Biochemist: The target is an archaeal DUF3368 domain-containing protein.

Target sequence: MRILIDSSTLIALAKIGELGILKRIFGTIHITTKIKDEILKSDSPEEEIIKEALDTWIQVLDFKGEPVELRKYGLDLGEASLFLVASSNDRLIINESNARRFAESKGLRYTGLIGLLVAAVKTNKIPNEGAIEILNKLAKGDFRISSDLYIWARTEITKSNT

Starting minibinder: DIEEKLIDIFFDLFFYFSDDEDIEYLSEYLKALDEFLKKAEKVKTEEEEEELIDSAYDEAEEIIEEARKKK

All structures and binding outcomes here are computed, not measured.

What does I7F/D8E/D12Y/F17I do to the binder?

Structural biologist: Predicted binding is much weaker. Y12 rests against the target's M1, giving up the salt bridges D12 makes with target R91 and R109, and I17 loses a backbone hydrogen bond to target T111. F7 reaches target N124 and E8 pairs with target K125, but these gains apparently do not compensate.

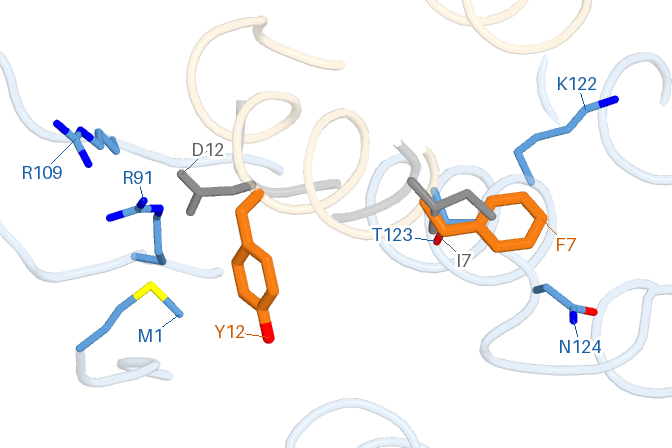
D12Y and I7F near target M1, R91, R109 and T123, with old side chains gray, new ones orange and target residues blue. Here and below, any dashes link polar atoms that lie close in one sampled model; the description keeps to bonds found in a majority of the models.

Biochemist: Back on the starting baseline, what about D12R/F15H/I23V/S27Y?

Structural biologist: It is expected to reduce affinity sharply, and no reliable binding arrangement emerges. R12 would bring positive charge to two target arginines, while H15 would put a polar ring where F15, in the first helix, lies against target F26, I93 and Y110. Either could hurt, as could the two second-helix edits.

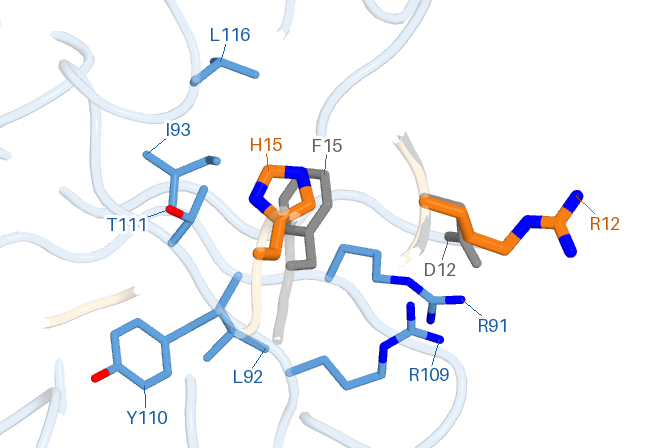
F15H and D12R overlaid on the baseline pose, near target R91, I93, R109 and Y110.

Biochemist: And enlarging two first-helix rings, with F11W/F14W?

Structural biologist: Predicted binding is far weaker. The tryptophans keep most of the old packing and add hydrogen bonds to target T123 and T111. However, binder F15 loses target I93, and the following loop loses hydrogen bonds to target T111 and R100. The extra bulk may unseat the neighbors.

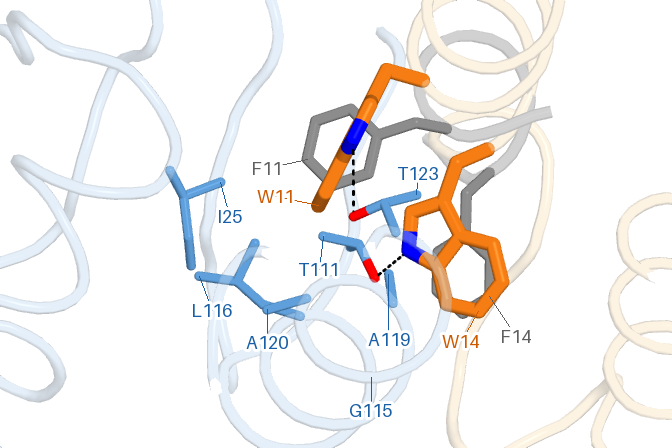
F11W and F14W beside target T111, L116, A119 and T123.

Biochemist: How does Y16E/D20W fare?

Structural biologist: A large drop in affinity is expected. E16 adds a salt bridge to target R109, but W20, in the loop, loses the aspartate's contacts with target S146 and L149 and only grazes target R100. Binder F17 and S18 each lose a hydrogen bond, suggesting a disturbed loop.

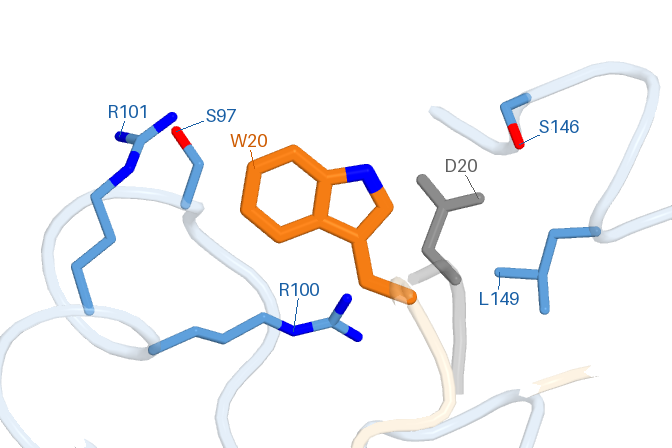
D20W near target R100, S146 and L149.

Biochemist: What happens with F14D/Y16Q?

Structural biologist: Predicted binding is much weaker, and the mutant cannot be placed with confidence. In the baseline, F14 covers target T111, G115 and A119, while Y16 leans on target R109. Burying a charge on that largely nonpolar patch is plausibly costly, though Q16 may contribute.

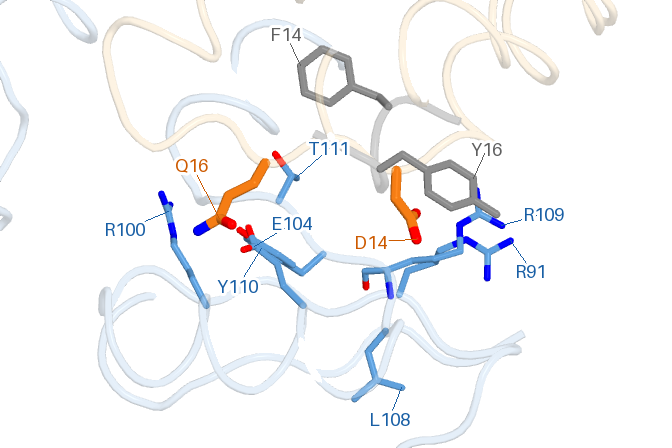
F14D and Y16Q superimposed on the baseline pose, near target R109, Y110 and T111.

Biochemist: What about S18N/L26M?

Structural biologist: Predicted binding is stronger, so this becomes the baseline. In the loop, N18 keeps serine's hydrogen bonds to target R100 and Y110, and its larger amide also packs against R100. Binder D19 gains a hydrogen bond to the backbone of target I114. M26, like the leucine, touches target W152. A snugger loop may explain the gain, but the two edits cannot be separated.

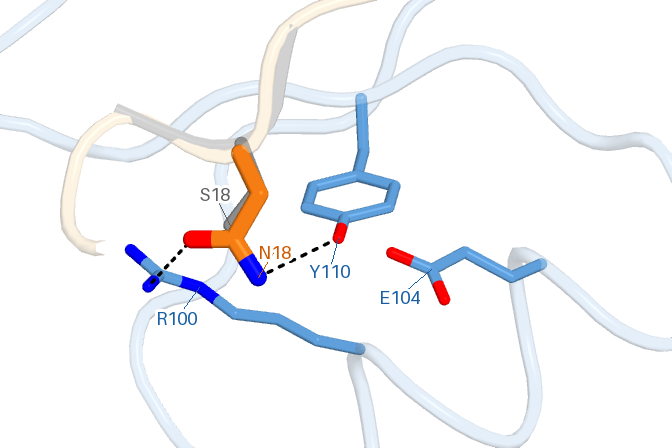
S18N with target R100, E104 and Y110.

Biochemist: On that baseline, what comes of F11L/F14L/F17H/L33K?

Structural biologist: The mutant is expected to reduce affinity greatly. L11 keeps only target K125 from phenylalanine's broad footprint, and H17 loses the backbone bond to target T111. Binder D12 and N18 also lose polar contacts. L14 still covers its patch and K33 bonds to the backbone of target K122, so the trouble may lie in several losses together.

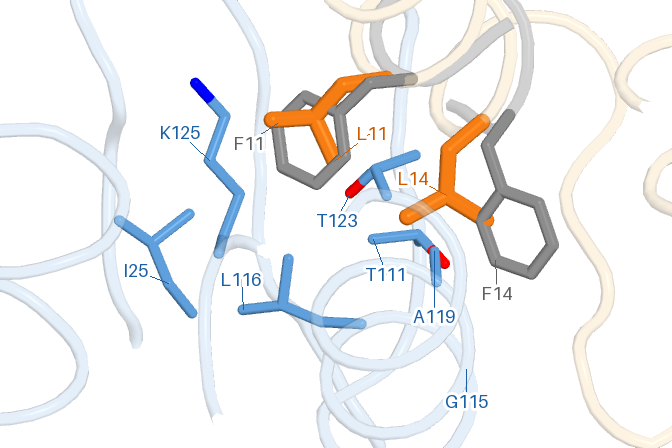
F11L and F14L near target T111, L116, A119 and K125.

Biochemist: And I7N/F11L/I23M/L30F?

Structural biologist: This one is expected to enhance affinity, and all four edits enter the baseline. N7 adds a hydrogen bond to the backbone of target T123. In the second helix, M23 keeps isoleucine's packing and gains a backbone hydrogen bond with target W152, while F30 leaves target E156 and spreads onto V118 and A119. L11 again touches less than phenylalanine, but F30 now covers A119, which perhaps offsets that. Binder D8 and D20 also gain salt bridges, to target K125 and R100.

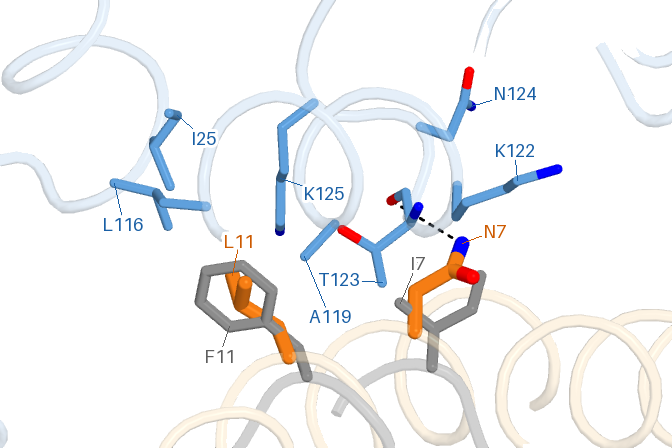
F11L and I7N near target A119, T123 and K125.

Biochemist: From there, what does N7H/F15L do?

Structural biologist: Predicted binding becomes far weaker. H7 loses the bond to the backbone of target T123. L15 keeps only target F26 and R91, whereas F15 also reaches L92, I93 and R109 through T111, and bonds backbone to backbone with Y110. Binder D12 loses both salt bridges too. Leucine seems too small for this site.

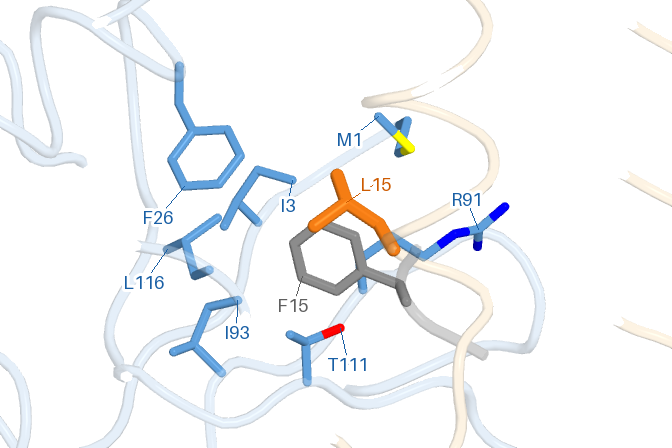
F15L among target F26, R91, I93 and T111.

Biochemist: How about F14A/S27T?

Structural biologist: Predicted binding is about the same, and the baseline stays. A14 hardly reaches the target, while T27 preserves serine's hydrogen bonds to target W152 and E156 and adds packing on E156. Binder L11 picks up target A119. The ring at 14 looks dispensable, at least alongside T27.

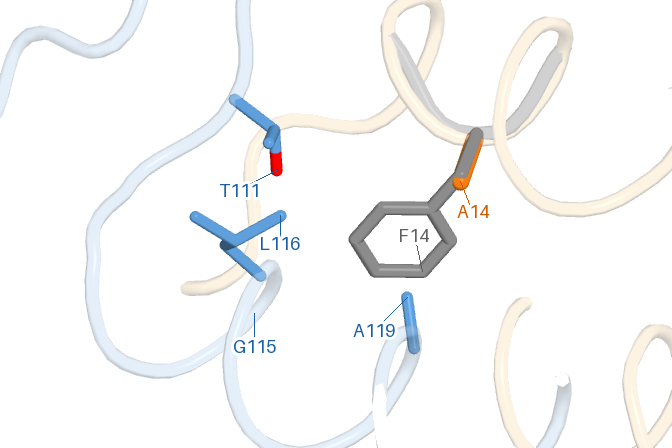
F14A facing target T111, G115, L116 and A119.

Biochemist: What is the result of L11E/M23L/S27F/F30D?

Structural biologist: Affinity is expected to fall steeply, with no dependable model of the complex. E11 and D30 put charges where nonpolar side chains meet the target helix spanning V118 to T123, and F27 removes the hydroxyl near target W152 and E156. Those are plausible causes, but none is isolated.

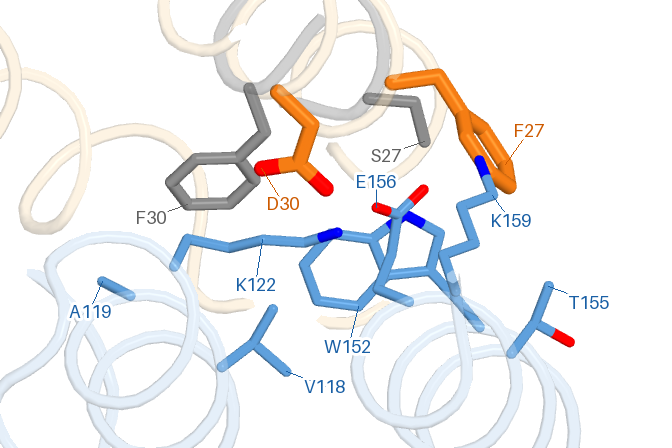
F30D and S27F laid onto the baseline pose, near target V118, K122, W152 and E156.

Biochemist: And D12P/F15E?

Structural biologist: Predicted binding is much weaker. P12 loses the salt bridges to target R91 and R109, and proline may distort the first helix. E15 pairs with R91 but abandons the rest of phenylalanine's site. One ion pair is probably a poor exchange for so much packing.

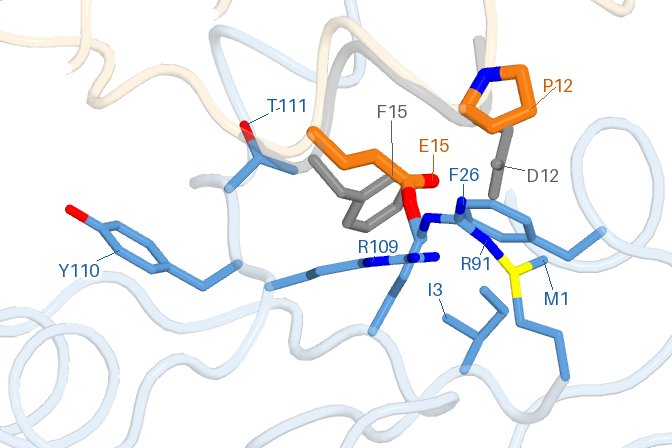
F15E and D12P near target F26, R91, R109 and Y110.

Biochemist: What does L11F/L13F/F14D/M23Y give?

Structural biologist: A marked reduction in affinity is expected. F11 regains its broad footprint, but F13 makes no lasting contact and Y23 loses target L149. D14 hydrogen-bonds to target T111 while leaving G115, and binder F15 loses target I93. Aspartate at 14 is again a suspect, since a buried charge may cost more than an empty space.

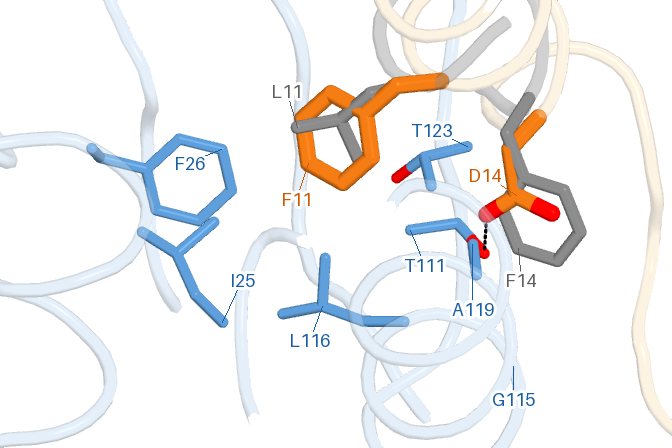
L11F and F14D beside target F26, T111, G115 and A119.

Biochemist: What about I2V/N7D/M23L/E49D?

Structural biologist: These modest edits leave predicted binding far weaker. Positions 2 and 49 have no stable target contact before or after. D7 loses target T123, perhaps because aspartate cannot donate the hydrogen bond that asparagine can. L23 packs as methionine does but lacks the backbone bond with target W152. Binder D8 and L11 also lose target K125.

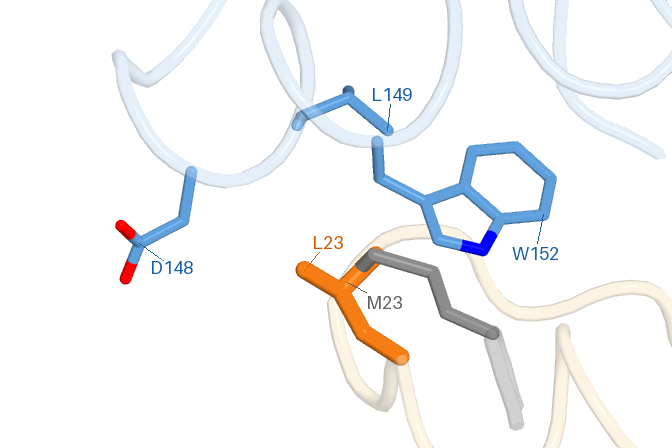
M23L against target D148, L149 and W152.

Biochemist: How does D12E/F14I compare?

Structural biologist: Affinity is expected to be essentially unchanged, so the baseline holds. E12 trades both salt bridges for contact with target M1, and I14 packs on target T111, L116 and A119. Binder L11, F15 and Y16 gain contacts with target I25, I3 and R109, respectively. The salt bridges thus appear replaceable, so their loss may not by itself explain the earlier drops.

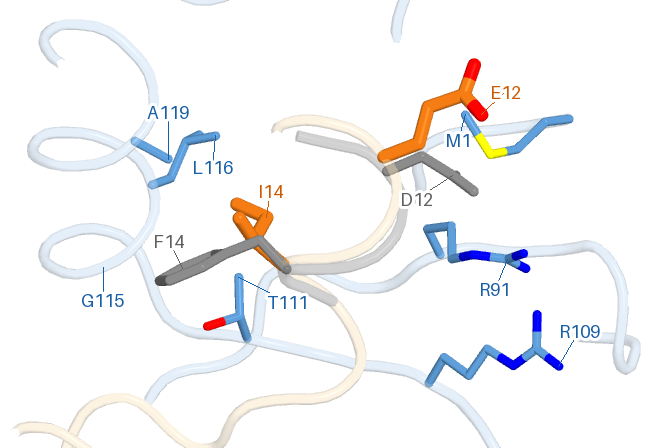
F14I and D12E near target M1, R91, R109, T111 and A119.

Biochemist: And N18W/F30Q?

Structural biologist: Predicted binding is much weaker, and no trustworthy pose is found. W18 would put a bulky ring where a small polar residue bonds to target R100 and Y110. Q30 would replace the ring covering target V118 and A119 with a polar amide. Either might be responsible.

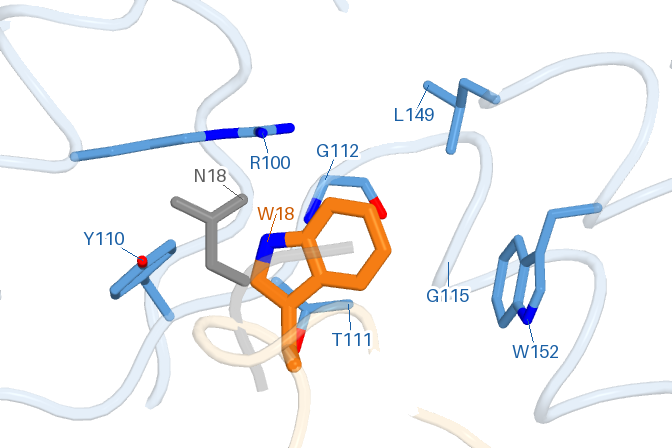
N18W near target R100, Y110 and T111.

Biochemist: What happens with F14Y/F30V?

Structural biologist: It is expected to reduce affinity. Y14 gains a hydrogen bond to the backbone of target G115 but loses T111. V30 touches only target K122, letting go of V118, A119 and W152. Since position 14 tolerates other changes, the smaller side chain at 30 is the likelier cause.

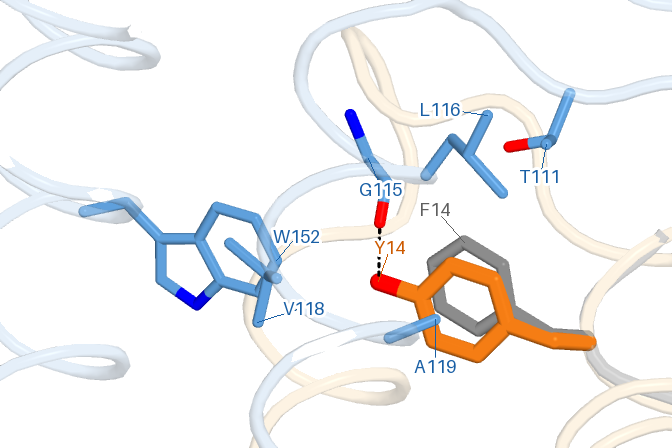
F14Y beside target T111, G115 and A119.

Biochemist: Which design is best overall?

Structural biologist: The one carrying I7N/F11L/S18N/I23M/L26M/L30F. Its predicted binding is stronger than the starting design's, and its interface is modelled with confidence.

Its sequence: DIEEKLNDIFLDLFFYFNDDEDMEYMSEYFKALDEFLKKAEKVKTEEEEEELIDSAYDEAEEIIEEARKKK

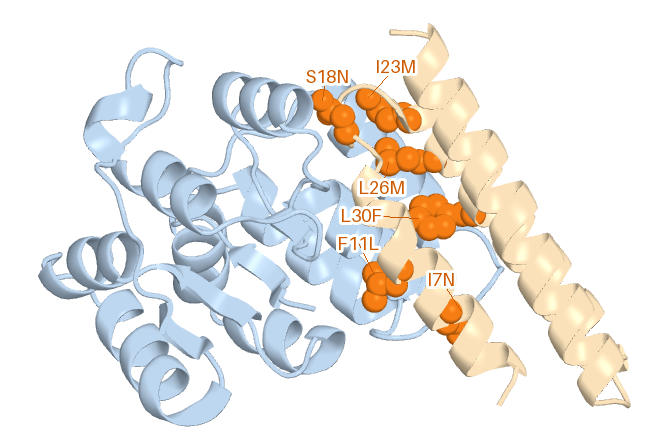
The final complex, with the target pale blue, the binder pale orange and side chains that differ from the start as orange spheres.

Biochemist: So what does this target want from a binder?

Structural biologist: The predictions favor two packed helices and a polar loop, though every position is judged from combined edits. In the binder's first helix, they favor phenylalanine at 15 against target F26, I93 and Y110, asparagine at 7 by target T123, a nonpolar residue at 11 and an acid at 12. Position 14 can take phenylalanine, isoleucine or alanine.

In the loop, they favor keeping F17, with its backbone bond to target T111, and placing N18, D19 and D20 around target R100. In the second helix, they favor methionines at 23 and 26 and a small hydroxyl at 27 beside target W152, with phenylalanine at 30 over target V118 and A119.

They disfavor replacing F15, putting acids at 7, 11, 14 or 30, using proline or arginine at 12, crowding 11 and 14 or the loop with tryptophan, and shrinking 30 to valine.